Trial notebook: a 70-residue minibinder against a carrier domain-containing protein

The target is a carrier domain-containing protein; the sequence used here may be one domain of it.
Target sequence: MNTQLMIPQEREQLHSLIREKLECAEEIEDTTLVRELPGVDSMKLLRLLGAVELGFQVNLGFEAIPQVQTVRDIEHLICDSRERYASRAS
Starting binder design: SPEDERVYRMILDYLSRQGDDDPFSLSDIESIESELLDNGSLVYRVVTKNGTFLIRERDGKLEVFFIPKQ
Every structure and every outcome below is computed by a structure prediction model, and none has been checked by experiment.

Trial 1 puts isoleucine in place of Val43, glycine in place of Arg45 and tyrosine in place of Glu63, all on the binder's strands. The result is predicted to bind worse, and the starting sequence remains the working design. Before the change, binder Val43 rests on target Leu46, Arg45 hydrogen-bonds to Ser42 and lies against Met43, and Glu63 touches Gly61 and Phe62 while hydrogen-bonding to the backbone of Phe62. The variant has no dependable modelled placement, so its new contacts cannot be read. Glycine probably contributes to the loss, since it has no side chain to offer Ser42 or Met43.

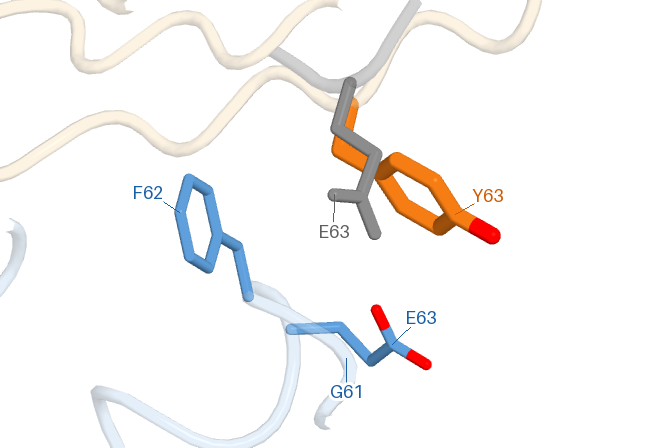
Tyrosine in place of binder Glu63, near target Gly61, Phe62 and Glu63; the old side chain is gray, the new one orange and the target blue. Each close-up shows one of several predicted models, with close polar atoms joined by dashes; the discussion ignores those that don't recur across predictions.

Trial 2 tests methionine in place of Leu37, serine in place of Asp38 and proline in place of Val43. The modelled interface deteriorates, and the working design stands. In it, Leu37 on strand 1 covers target Leu46 and Arg47, and Asp38, in the loop that follows, forms a salt bridge with target Lys21. Serine has no charge to pair with that lysine, which may be part of the cost, though three substitutions arrive together and the variant's own pose is uncertain.

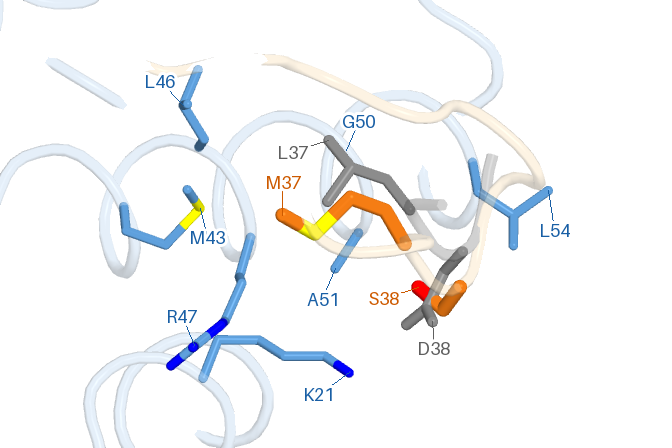
Methionine in place of binder Leu37 and serine in place of Asp38, with target Lys21, Leu46 and Arg47 among the residues drawn.

Trial 3 combines methionine in place of Glu35 with isoleucine in place of Leu54. This pair is predicted to bind worse and is not kept. Here the contacts are readable. Met35 gains target Met43 and still lies against Arg47, but the salt bridge to Arg47 is gone. Ile54, on strand 3, keeps Leu46 and Phe62 but loses Ser42. Elsewhere, Val43 leaves Leu46 and Glu63 loses both Gly61 and its hydrogen bond. Isoleucine's different shape may fit this patch less well, but the pair does not separate the two effects.

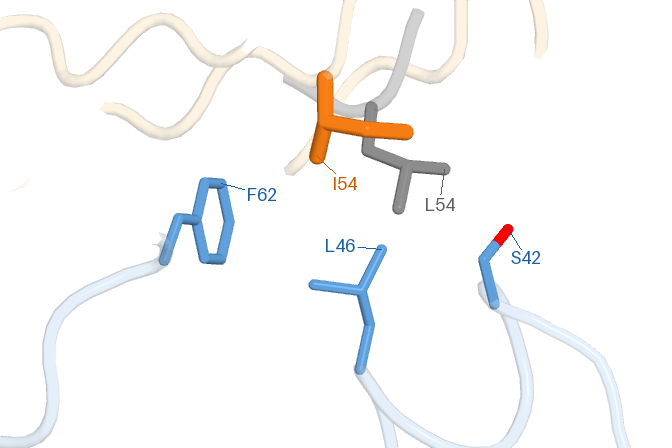
Isoleucine in place of binder Leu54, beside target Ser42, Leu46 and Phe62.

Trial 4 places lysine in place of Glu33, lysine in place of Asn39 and leucine in place of Arg58. The prediction is much worse, so the working design is unchanged. Glu33 only grazes target Met43 to begin with. Asn39 does more, sitting against Gly50 and hydrogen-bonding to Glu53, while Arg58 forms a salt bridge with Glu53 and a hydrogen bond with Asn59. Leucine is uncharged and cannot replace that salt bridge, a likely part of the damage.

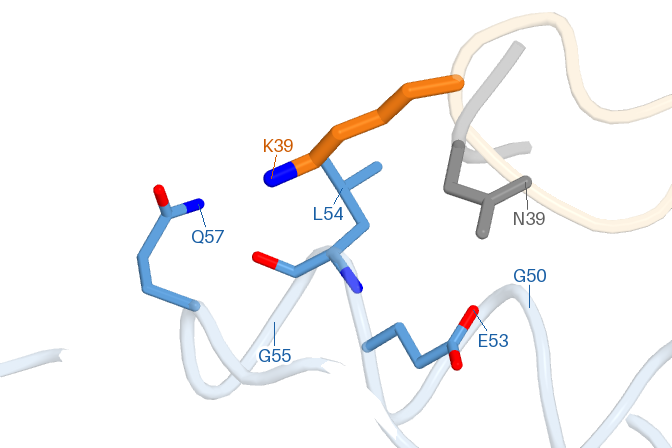
Lysine in place of binder Asn39, laid onto the earlier design's pose, with target Gly50, Glu53 and Leu54 among the residues drawn.

Trial 5 introduces isoleucine in place of Leu37 and leucine in place of Asn39. The modelled interface deteriorates sharply, and neither substitution is carried forward. Leu37 had been covering target Leu46 and Arg47; Asn39 had been touching Gly50 and bonding to Glu53. No reliable new arrangement emerges. Isoleucine is as greasy as leucine, so shape rather than polarity may be what matters at 37, although the change at 39 could be responsible instead.

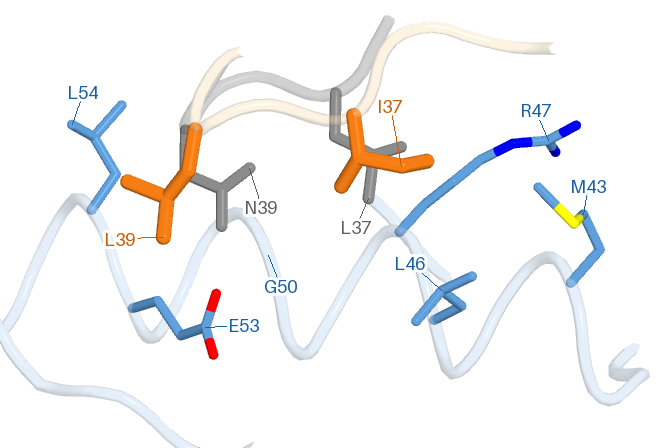
Isoleucine in place of binder Leu37 and leucine in place of Asn39, with target Leu46, Arg47, Gly50 and Glu53 among the residues drawn.

Trial 6 brings glutamine in place of Glu35, methionine in place of Val43 and tyrosine in place of Arg56. It is predicted to bind far worse, and the working design holds. Three contacts are put at risk: the salt bridge from Glu35 to target Arg47, the contact of Val43 with Leu46, and the several roles of Arg56, which pairs with Glu53, hydrogen-bonds to the backbone of Leu60 and lies on Phe62. Methionine is longer than valine and may crowd position 43, but the contacts cannot single out a cause.

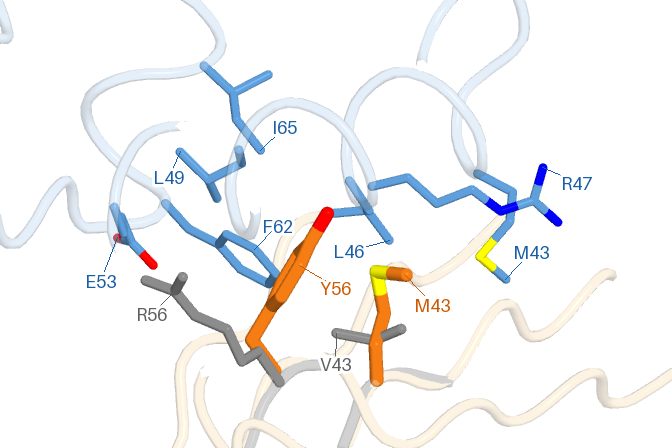
Tyrosine in place of binder Arg56 and methionine in place of Val43, laid onto the earlier design's pose, with target Leu46, Glu53 and Phe62 among the residues drawn.

Trial 7 has glutamine in place of Asn39, lysine in place of Arg45 and histidine in place of Arg56. Again the prediction falls a long way, and the working design stays. The original residues reach target Gly50 and Glu53 from position 39, Ser42 and Met43 from 45, and Glu53, Leu60 and Phe62 from 56. Each replacement is polar, so loss of polarity is not an obvious explanation. With no trustworthy pose, the reason stays open.

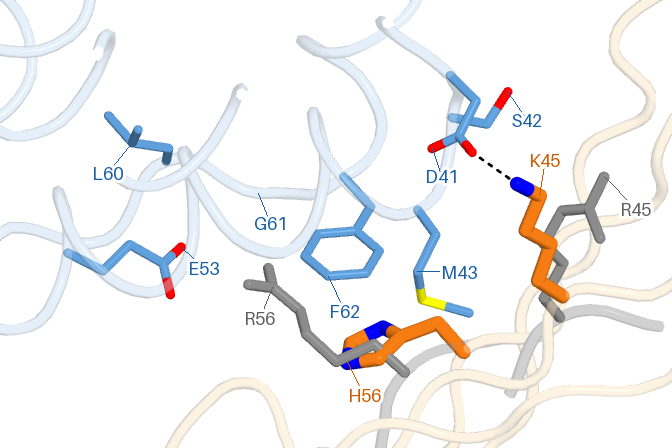
Histidine in place of binder Arg56 and lysine in place of Arg45, with target Ser42, Met43, Glu53 and Phe62 among the residues drawn.

Trial 8 replaces two neighbouring strand 3 arginines, with aspartate in place of Arg56 and serine in place of Arg58. The modelled interface becomes far worse, and the change is dropped. Both arginines form salt bridges with target Glu53. Aspartate brings a negative charge towards that glutamate, and serine brings no charge at all, so the likely problem is that attraction gives way to repulsion.

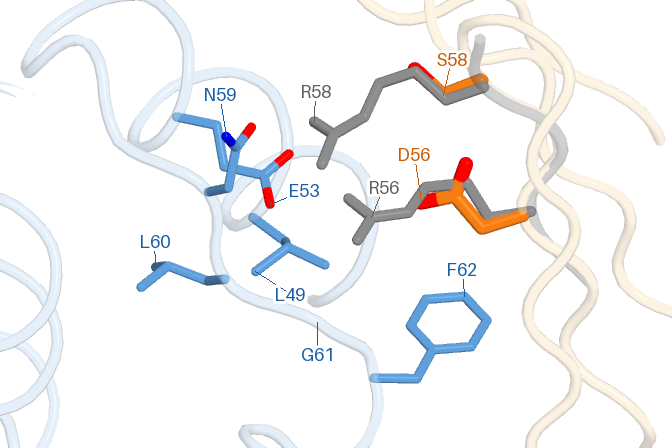
Aspartate in place of binder Arg56 and serine in place of Arg58, laid onto the earlier design's pose, with target Glu53, Asn59 and Phe62 among the residues drawn.

Trial 9 sets tyrosine in place of Glu33 and alanine in place of Leu37. Much weaker binding is predicted, and the working design remains as it was. Glu33 has only a faint touch on target Met43, whereas Leu37 covers Leu46 and Arg47. Alanine is probably too small to cover the same surface, though the bulky tyrosine may also contribute.

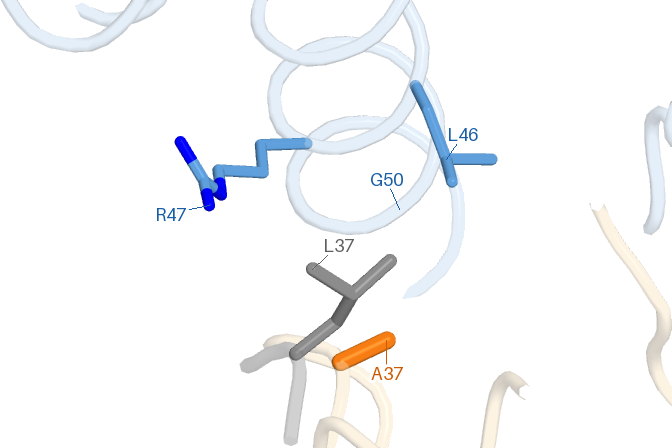
Alanine in place of binder Leu37, near target Leu46, Arg47 and Gly50.

Trial 10 uses glycine twice, in place of Glu35 and in place of Asn39. The prediction is about level with the working design, which is retained. That is surprising given the contacts: Gly35 only brushes target Arg47, Gly39 only brushes Leu54, the salt bridge and the hydrogen bond to Glu53 disappear, and Leu37 loses Leu46. The one gain is Glu33 against Met43. These contacts do not explain why so little changes overall.

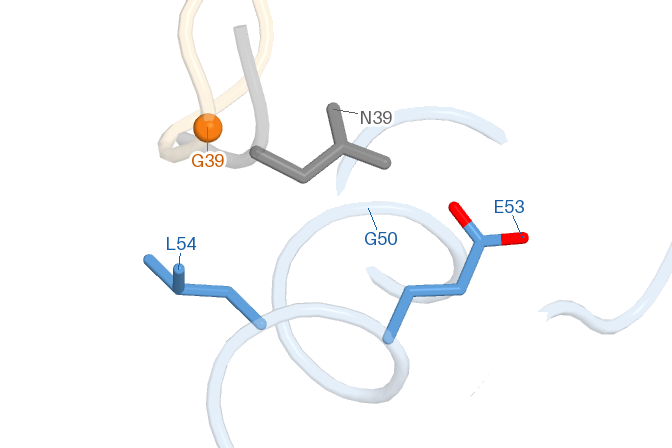
Glycine in place of binder Asn39, near target Gly50, Glu53 and Leu54.

Trial 11 pairs tryptophan in place of Asp38 with methionine in place of Ile55. It is predicted to be far worse, and the working design is kept. Asp38 holds target Lys21 through a salt bridge, while Ile55 merely grazes Phe62. Tryptophan is large and uncharged, so it cannot restore the pairing with Lys21; that is the likelier source of trouble, though not an isolated one.

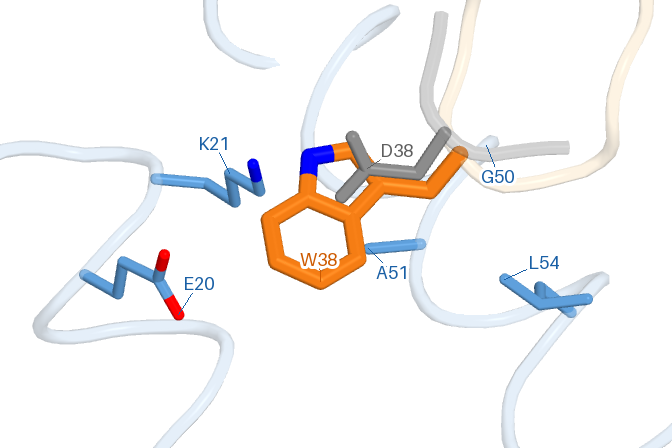
Tryptophan in place of binder Asp38, with target Lys21, Gly50 and Leu54 among the residues drawn.

Trial 12 contains valine in place of Glu33 and histidine in place of Glu63. The modelled interface deteriorates, so neither is adopted. Val33 has no lasting contact with the target. His63 keeps only a light touch on Phe62, losing Gly61 and the hydrogen bond to the Phe62 backbone, while Glu35 gains Met43. The original Glu63 lies near the target's own Glu63, yet removing that like charge does not appear to repay the lost contacts.

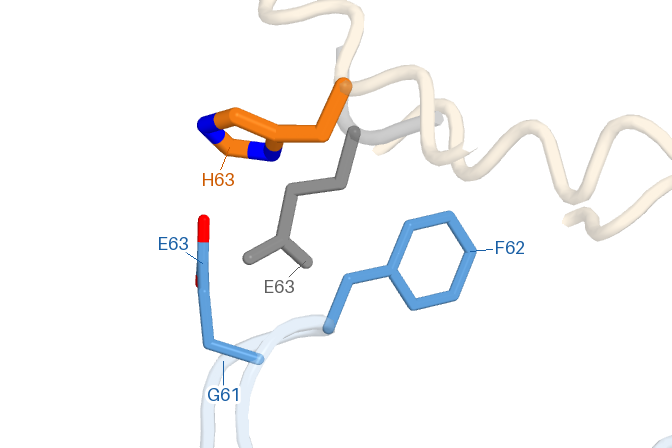
Histidine in place of binder Glu63, near target Gly61, Phe62 and Glu63.

Trial 13 tries glutamate in place of Asp38 and lysine in place of Leu54. The outcome is predicted to be far worse, leaving the working design untouched. Glutamate keeps the negative charge that faces target Lys21, but is longer. Leu54 sits on Ser42, Leu46 and Phe62, and a charged lysine is poorly suited to the two greasy residues there, a plausible main cause.

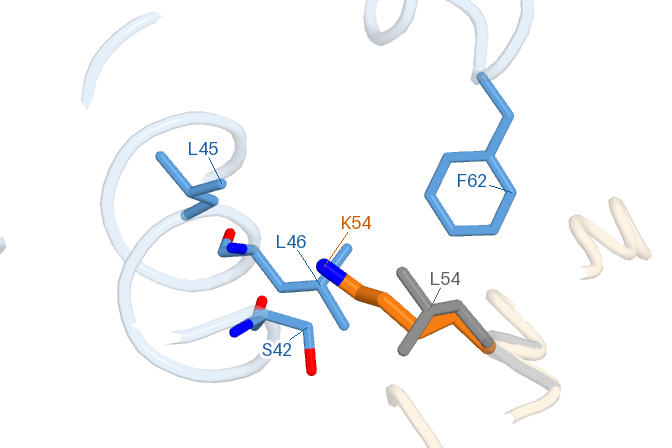
Lysine in place of binder Leu54, laid onto the earlier design's pose, with target Ser42, Leu46 and Phe62 among the residues drawn.

Trial 14 has methionine in place of Arg56 and lysine in place of Arg58. Predicted binding is essentially unchanged, and the working design is not replaced. Met56 rests on target Gly61 and Phe62 but gives up the salt bridge and the Leu60 backbone bond. Lys58 keeps a salt bridge with Glu53. Val43 and Arg45 lose their contacts with Leu46 and Ser42. One retained positive charge facing Glu53 may help offset these losses.

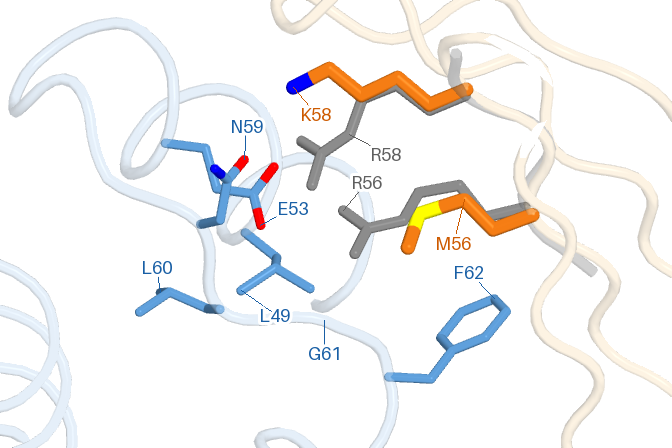
Methionine in place of binder Arg56 and lysine in place of Arg58, with target Glu53, Gly61 and Phe62 among the residues drawn.

Trial 15 joins proline in place of Asn39 to leucine in place of Phe65. Binding is predicted to be worse, and the working design continues. Leu65 still touches target Phe62, Ile65 and Pro66, as phenylalanine did. Pro39, by contrast, only skims Gly50 and Glu53, and salt bridges from Asp38 and Arg56 vanish along with Arg45's hydrogen bond. The loss therefore seems more likely to come from proline than from leucine.

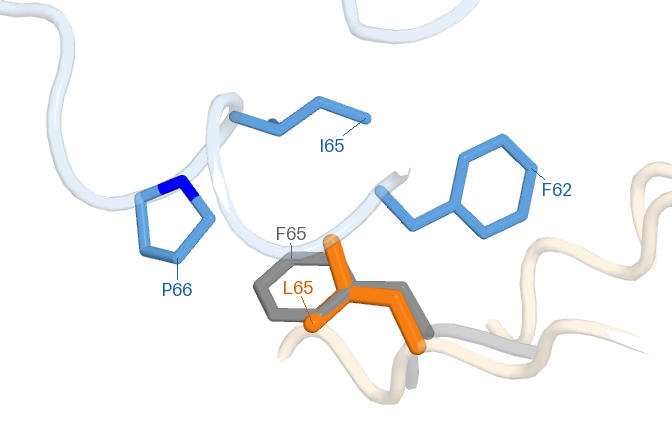
Leucine in place of binder Phe65, near target Phe62, Ile65 and Pro66.

Trial 16 makes alanine in place of Val43 and histidine in place of Phe65. The pair is predicted to bind better and becomes the working design. Ala43 lightly touches target Met43 and Leu46, where valine sat firmly on Leu46. His65 keeps Phe62 and Pro66 but leaves Ile65. On paper the contacts shrink, so they do not explain the gain; a smaller residue at 43 may ease crowding.

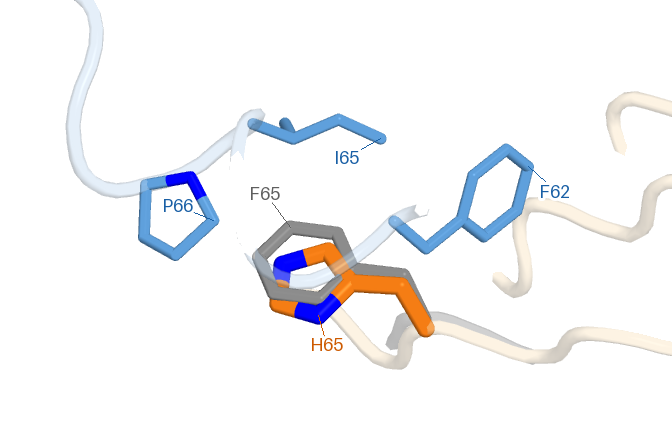
Histidine in place of binder Phe65, near target Phe62, Ile65 and Pro66.

Trial 17, built on that design, adds glutamate in place of Tyr8, glutamate in place of Ser16 and valine in place of Arg45. The modelled interface improves, and all three are carried forward. Positions 8 and 16 lie on helix 1 and have no lasting target contact before or after. Val45 gives up the hydrogen bond to Ser42 but rests on both Ser42 and Met43. Glu35 gains Met43 and Ala43 settles on Leu46, while Leu54 loses Ser42 and Leu46. Valine's greasy side chain plausibly suits Met43, though the helix changes may also matter.

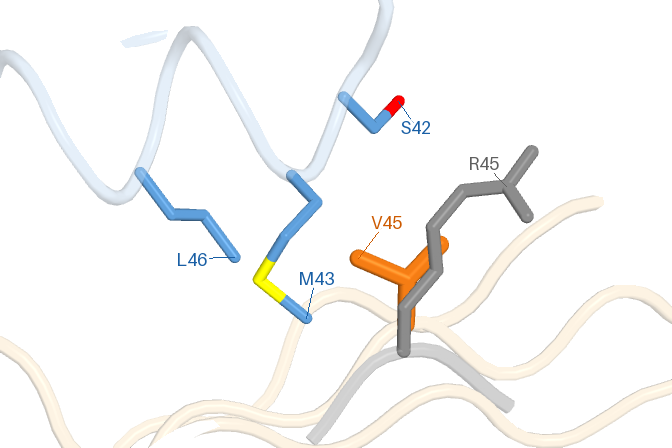
Valine in place of binder Arg45, near target Ser42, Met43 and Leu46.

Trial 18 sets isoleucine in place of Thr52 and leucine in place of His65. The new version is predicted to bind better again, and both substitutions are kept. Ile52 lightly touches target Ser42, where threonine had no steady contact. Leu65 now lies on Ile65 instead of Phe62 and Pro66, and Leu54 regains Leu46. Matching one greasy side chain with another at Ile65 is a reasonable partial explanation.

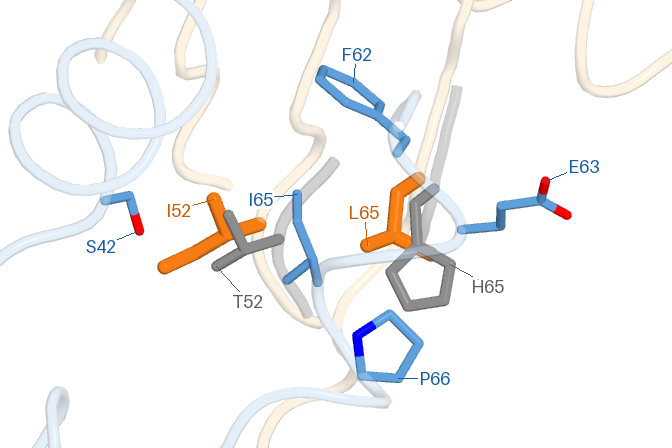
Leucine in place of binder His65 and isoleucine in place of Thr52, with target Ser42, Phe62 and Ile65 among the residues drawn.

The working design after trial 18 is the best overall, predicted to bind far better than the start. It differs at positions 8, 16, 43, 45, 52 and 65.
Final binder design: SPEDERVERMILDYLERQGDDDPFSLSDIESIESELLDNGSLAYVVVTKNGIFLIRERDGKLEVLFIPKQ

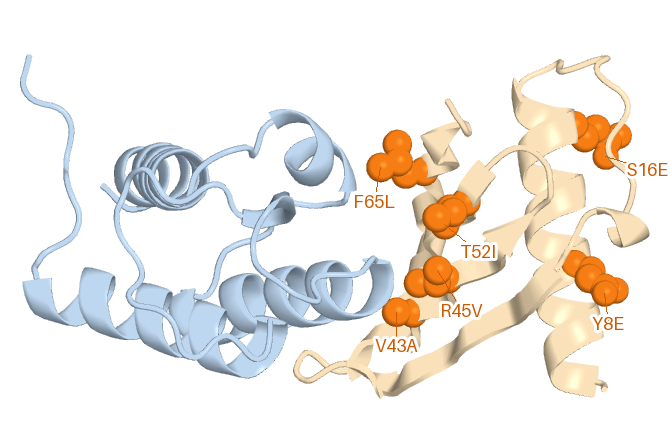
The whole final complex, with the target pale blue, the binder pale orange and the side chains that differ from the start as orange spheres.

Taken together, the predictions favor a binder that covers the target's greasy surface and answers its charges. Leucines at 37 and 54 serve Leu46, with 54 also reaching Phe62; every replacement tried at either position scores worse, though always alongside another change. Valine at 45 suits Met43, and leucine at 65 suits Ile65. Position 43 seems to prefer a small alanine over isoleucine, methionine or proline.

Around this surface, Asp38 faces Lys21, and serine, glutamate and tryptophan all appear in losing combinations. Glu53 wants positive charge from 56 and 58: aspartate with serine looks harmful, while methionine with lysine is tolerated. Glu63 is best left alone, as tyrosine and histidine both accompany losses. Asn39 is usually worth keeping, and Glu35 can pair with Arg47, but the double glycine result leaves the importance of both in doubt. What the predictions advise against is charge on the greasy patch, negative charge facing Glu53, and proline at 39 or 43.